# Tuning a nanobody against a deaminase

The target is a CMP/dCMP-type deaminase domain-containing protein. Its binding site spans a helix, the following strand and nearby loops.

Target sequence: MSRLDWKQYALMIAKVASARSEDPYQQVGACVLRKDHSVACVGYNGAPPGVEIDWSNRDERRARVIHAEANAFRYLRPQEGYLLAATLLPCRSCIQLAASYGIDKIVYADEYEKDDMAHKLCAEFGIELVKITPG

Starting nanobody: QVQLQESGGGLVEAGGSLRLSCLGSGLISSLNWNGWFRQAPGKEREFVASITSEDGITNYADSVKGRFTISRDNAKNTVYLQMSSLKPEDTAVYYCAGQYPRRPPVWGQGTQVTVSS

Backbone model:
Amino acid sequence: MSRLDWKQYALMIAKVASARSEDPYQQVGACVLRKDHSVACVGYNGAPPGVEIDWSNRDERRARVIHAEANAFRYLRPQEGYLLAATLLPCRSCIQLAASYGIDKIVYADEYEKDDMAHKLCAEFGIELVKITPG
Amino acid sequence: QVQLQESGGGLVEAGGSLRLSCLGSGLISSLNWNGWFRQAPGKEREFVASITSEDGITNYADSVKGRFTISRDNAKNTVYLQMSSLKPEDTAVYYCAGQYPRRPPVWGQGTQVTVSS
């Protein structure tokens, strides 16, 4: 077994985090590494603590489910994070949050919908965005 | 600050090939990533391809996957975009780009690629 590089490492941790998601349609995970490659935080998509939702109702999910990245960022100090790994391409709002926290790099494994704007926004915000095939 | 200069654009028949070059005035390896974007008349600038400096990971827009290849030659301080199987839809101004961490992108001036049917 080959030693994982740091991007693959963070993505594997994000994948593990996604396994805690209660969302029956999309289990998303996120992991943030610091510049020294220690793990700063992890998160998965879900309703806020103590909130019950009807998962079969799309409007309820869209209004109440917090993205994995946003959930992870609750534990992050500004400028503390370096690399954000996400199992799914972050939405535009999460890219904005990553920029505001000072994230330098975003890696992701998959896409729910194609969003060519993600590369443009990351370039504008000074964030390297790269899709990685899980090894 | 690195300055980027594109070359290799021109008129090419559909199905043809073209290689774009992007020469840096300073070390392009000092940029976090290098890449290509394009802009057709009346459209927004769109991502085409990128290559990371640290580990050489490449990414491509779906519209060019399998037809375009990005590469970097650090000894020549140049980023290339090899374009094959060109279509009229690929007609655009192509911009070389790169970025220092947490700074705005560095852009080249653009080179016109026109694909005739």

Numbering is sequential along each chain, with no antibody scheme. Every structure and outcome here is computed, not measured at the bench. Each candidate modifies the parent sequence, the best design so far.

## N32A and T52V

Binder Asn32 grazes target Glu128, while binder Thr52 rests against target Glu128 and Val130. How does this candidate stack up against the parent?

Result: Far behind it in predicted binding. No reliable pose emerges to explain why.

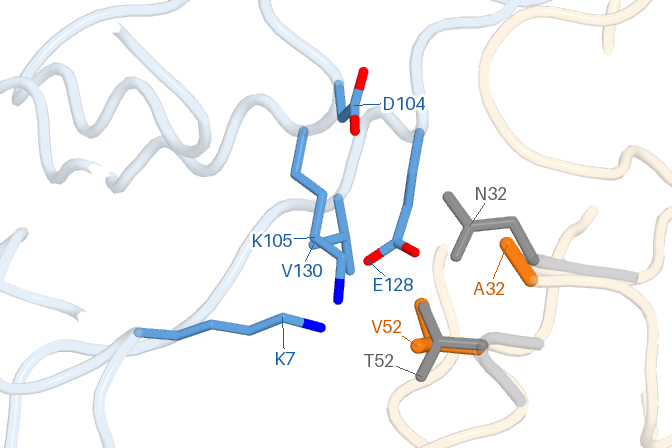
T52V and N32A near target Glu128 and Val130, with old side chains gray, new ones orange and target residues blue. The close-ups each come from a single predicted structure, whose polar contacts are dashed; the text follows the consensus of the predictions, so the two can differ.

## T52Y and Q99T

Binder Thr52 sits in CDR2, against the target strand. Gln99, in CDR3, hydrogen-bonds to target Ala123's backbone. How would these substitutions change the interaction?

Result: They are predicted to weaken it greatly. The pose is uncertain, though tyrosine may crowd the strand.

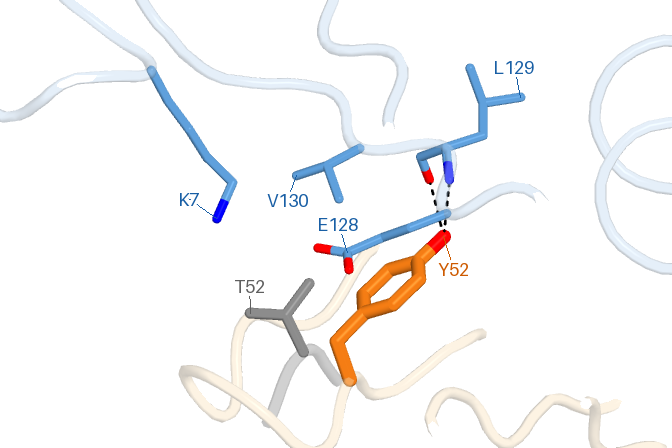
T52Y beside target Glu128, Leu129 and Val130.

## E54D and Q99H

Binder Glu54, in CDR2, forms a salt bridge with target Lys105, and binder Gln99 meets target Ala123 and Gly126. Where does this candidate land relative to the parent?

Result: Far above it in the prediction, and both substitutions carry forward. Asp54 bridges target Lys7 and Lys105, despite the target's similarly charged Glu128 nearby. His99 lies against target Ala123, Gly126 and Ile127, hydrogen-bonding to the last one's backbone. The added salt bridge, the ring's broader contact or both may help.

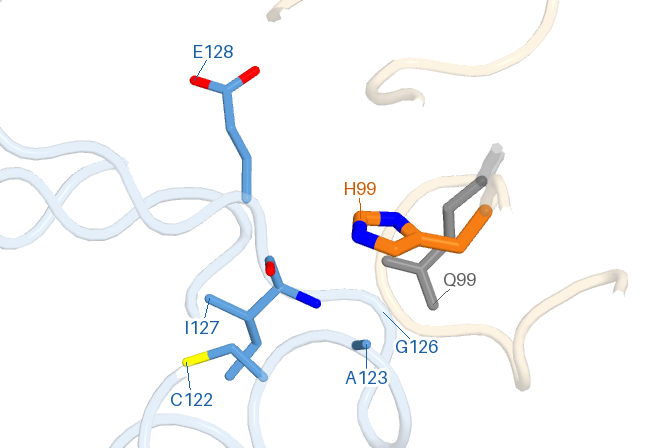
Q99H beside target Ala123, Gly126 and Ile127.

## N32H and R102L

Binder Asn32 makes little contact. In CDR3, Arg102 forms a salt bridge with target Asp104 and hydrogen-bonds to target Gln79, Gly102 and Gly126. How does this pair compare with the parent?

Result: Predicted binding falls far behind. His32 gains a hydrogen bond to target Asp104, but Leu102 loses arginine's polar side-chain contacts, probably the greater cost.

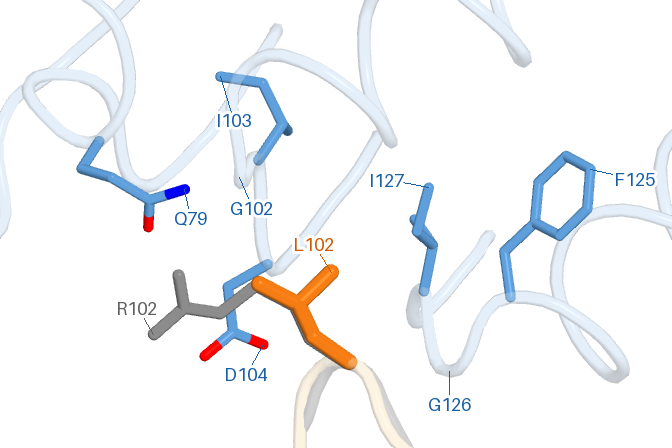
R102L among target Gln79, Gly102 and Asp104.

## D54Q and R102Q

Binder Asp54 pairs with target Lys7 and Lys105, and binder Arg102 with target Asp104. What would two glutamines do to the interaction?

Result: They would sharply weaken predicted binding. No dependable pose appears, plausibly because neutral amides cannot replace the salt bridges.

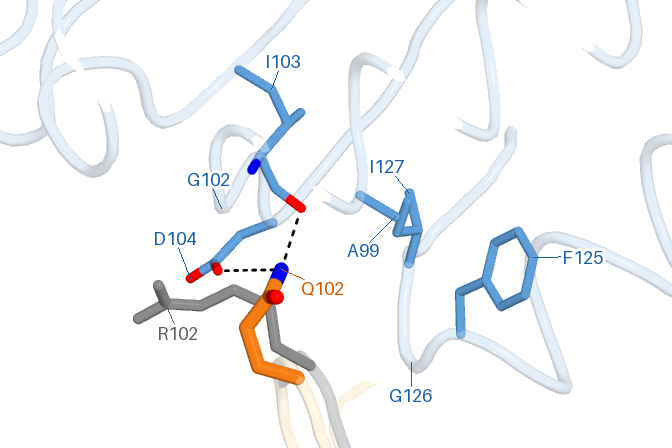
R102Q near target Gly102, Asp104 and Gly126.

## Y100A and P101S

In CDR3, Tyr100 and Pro101 both skim target Gly126, and the proline also brushes target Asp104. Where does this candidate land?

Result: Above the parent in predicted binding, so it takes over. Ser101 hydrogen-bonds to target Asp104. A small hydroxyl suits that carboxylate, though removing the tyrosine may also contribute.

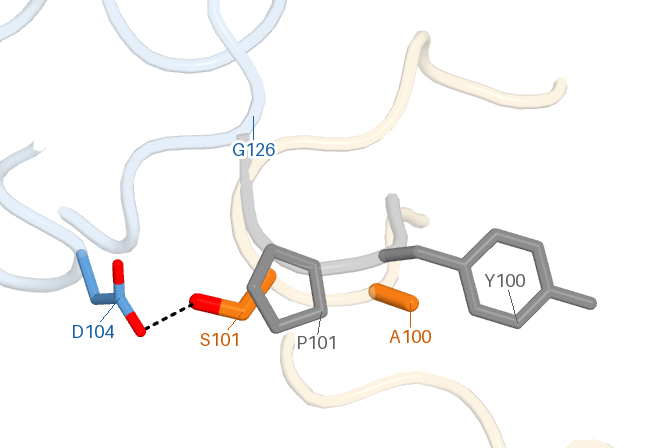
P101S and Y100A near target Asp104 and Gly126.

## D54L and R102T

Binder Asp54 still bridges the target lysines, while binder Arg102 lies against target Gly102 and Asp104. How does this candidate stack up?

Result: It is computed to fall far behind. There is no trustworthy pose, but lost charge pairing is a reasonable suspect.

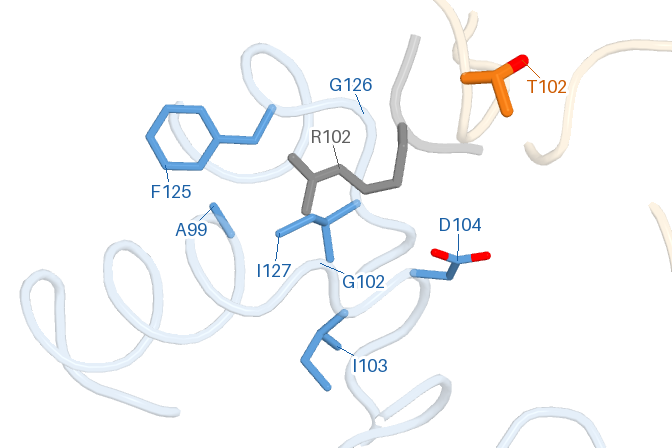
R102T overlaid on the parent's pose, near target Gly102 and Asp104.

## R102P and R103H

Binder Arg102 shares a backbone hydrogen bond with target Gly126, which binder Arg103 only grazes. How would replacing both arginines change the interaction?

Result: It is predicted to weaken. Neither new residue keeps a lasting contact. Proline lacks a backbone NH and may reshape the loop.

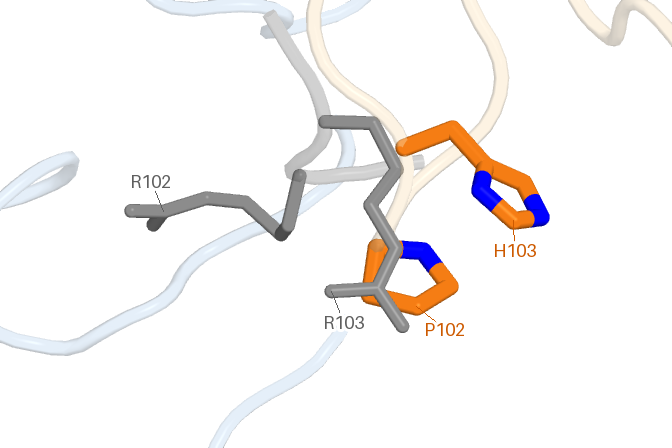
R102P and R103H, with the parent overlaid on the new pose and no target residue close enough to draw.

## S50Y and D54G

In CDR2, Ser50 just reaches target Leu129, and binder Asp54 engages target Lys7 and Lys105. Where does this pair land?

Result: Far below the parent, by prediction. The pose is unresolved. Glycine gives up the charge, and tyrosine may not fit.

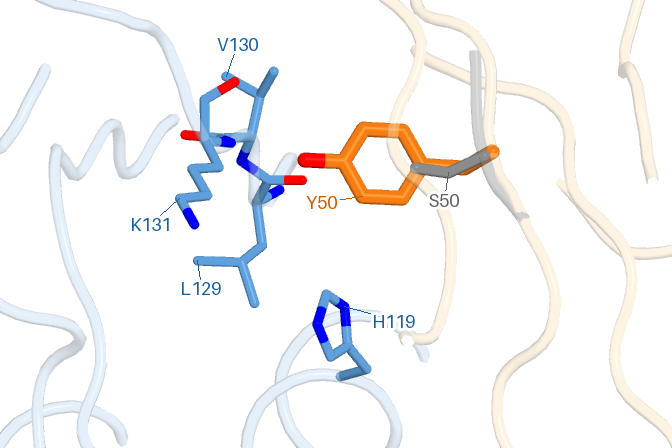
S50Y overlaid on the parent's pose, near target His119 and Leu129.

## I57Y and P105R

Binder Ile57 nestles against target Val130 and Ile132, and binder Pro105 against target Ala123 and Glu124. How does this candidate compare?

Result: Far behind in predicted binding, with no convincing pose. Either larger side chain could disrupt a close fit.

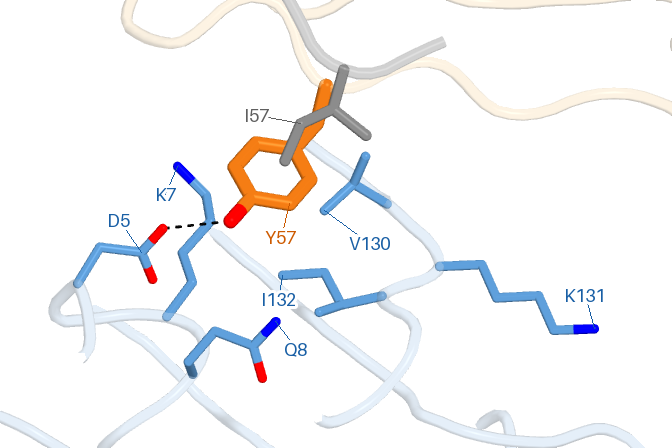
I57Y near target Val130 and Ile132.

## T52S and S101Y

Binder Thr52 contacts target Glu128 and Val130, while binder Ser101 bonds to target Asp104. What would these substitutions do?

Result: They would greatly weaken the modelled interaction. Both new residues hydrogen-bond to target Glu128, but Ser52 loses threonine's packing and Tyr101 loses the bond to target Asp104. The new bonds apparently cannot compensate.

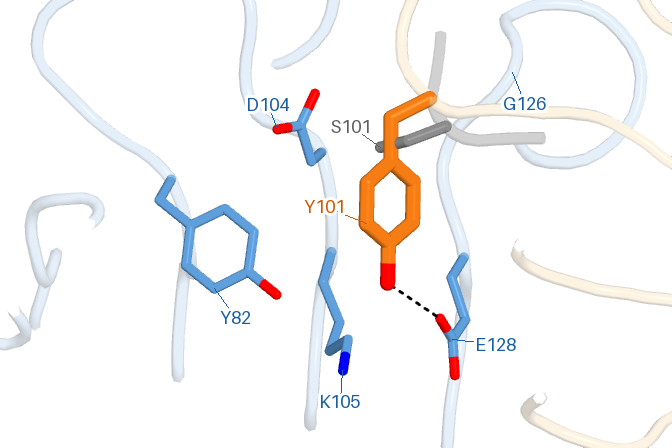
S101Y among target Tyr82, Asp104, Lys105 and Glu128.

## H99S and A100L

Binder His99 covers target Gly126, Ile127 and Glu128, while binder Ala100 hardly makes contact. Where does this candidate land?

Result: Far below the parent in the prediction. Both replacements merely skim target Gly126, suggesting that the ring's packing is missed.

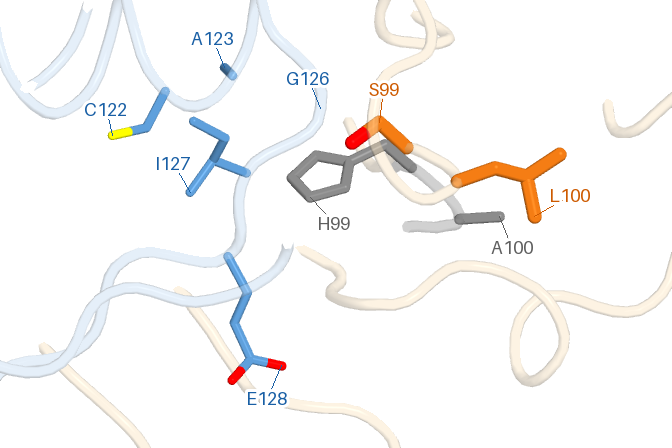
H99S and A100L near target Gly126, Ile127 and Glu128.

## D55F and H99F

Binder Asp55 forms a salt bridge with target Lys7, and binder His99 rests on the loop after the target helix. How do two phenylalanines stack up?

Result: Far behind the parent in computed binding. Phe99 keeps the packing, but Phe55 makes no stable contact. The lost salt bridge may be responsible, as may losing histidine's polarity.

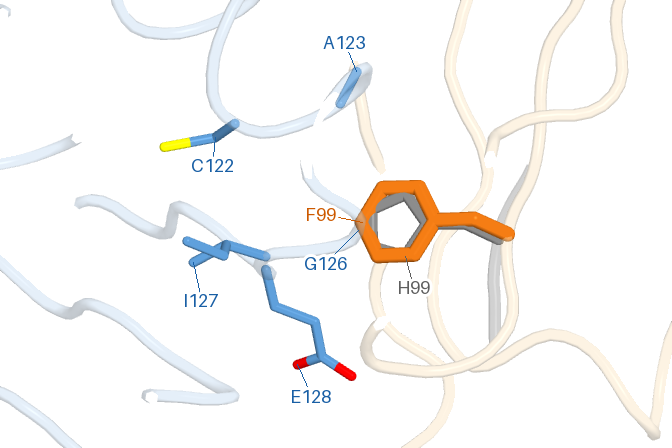
H99F beside target Ala123, Gly126 and Ile127.

## R103K and P105A

In CDR3, Arg103 brushes target Gly126, and binder Pro105 sits on target Ala123 and Glu124. How would this pair change the interaction?

Result: It is predicted to strengthen it, and becomes the parent sequence. Lys103 stays peripheral, while Ala105 forms a backbone hydrogen bond with target Ala123. Alanine supplies the NH that proline lacks, a plausible explanation, though neither substitution is tested alone.

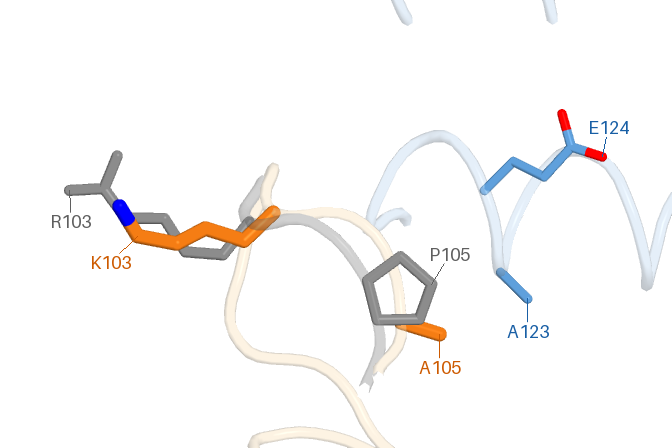
P105A and R103K near target Ala123 and Glu124.

## D54Y and P104L

Binder Asp54 pairs with target Lys7 and Lys105, while binder Pro104 lightly touches the target helix. Where does this candidate land?

Result: Far below the parent in predicted binding. Tyr54 finds no steady partner, and binder Ala105 loses its hold on target Ala123. Both losses probably matter.

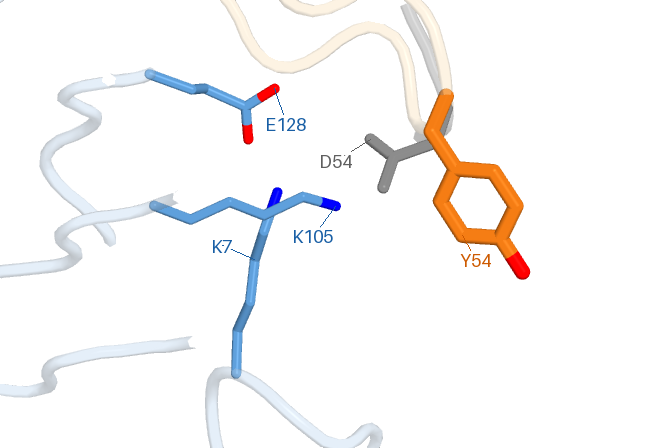
D54Y near target Lys7, Lys105 and Glu128.

## What this target wants

The best design combines E54D, Q99H, Y100A, P101S, R103K and P105A. It is predicted to bind far better than the start, with a confidently modelled interface.

Final sequence: QVQLQESGGGLVEAGGSLRLSCLGSGLISSLNWNGWFRQAPGKEREFVASITSDDGITNYADSVKGRFTISRDNAKNTVYLQMSSLKPEDTAVYYCAGHASRKPAVWGQGTQVTVSS

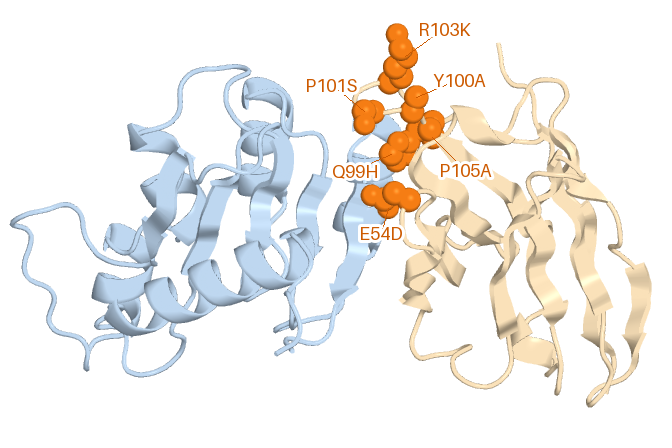
The final complex, with the target pale blue, the binder pale orange and substituted side chains as orange spheres.

The predictions favor aspartates at binder positions 54 and 55, facing the target's lysines, with binder Thr52, Ile57 and Asn59 fitted along its strand. The binder's framework adds Phe37 and Phe47 against target His119, and a salt bridge from binder Glu44 to target Lys120.

In CDR3, they favor histidine at 99 against the target loop, serine at 101 and arginine at 102 beside target Asp104, and alanine at 105 with its backbone free to bond.

They disfavor candidates that remove the charges at binder positions 54, 55 or 102, shrink 99, or put tyrosine at 50, 52, 57 or 101. Because the substitutions come in pairs, each single-position preference remains an inference.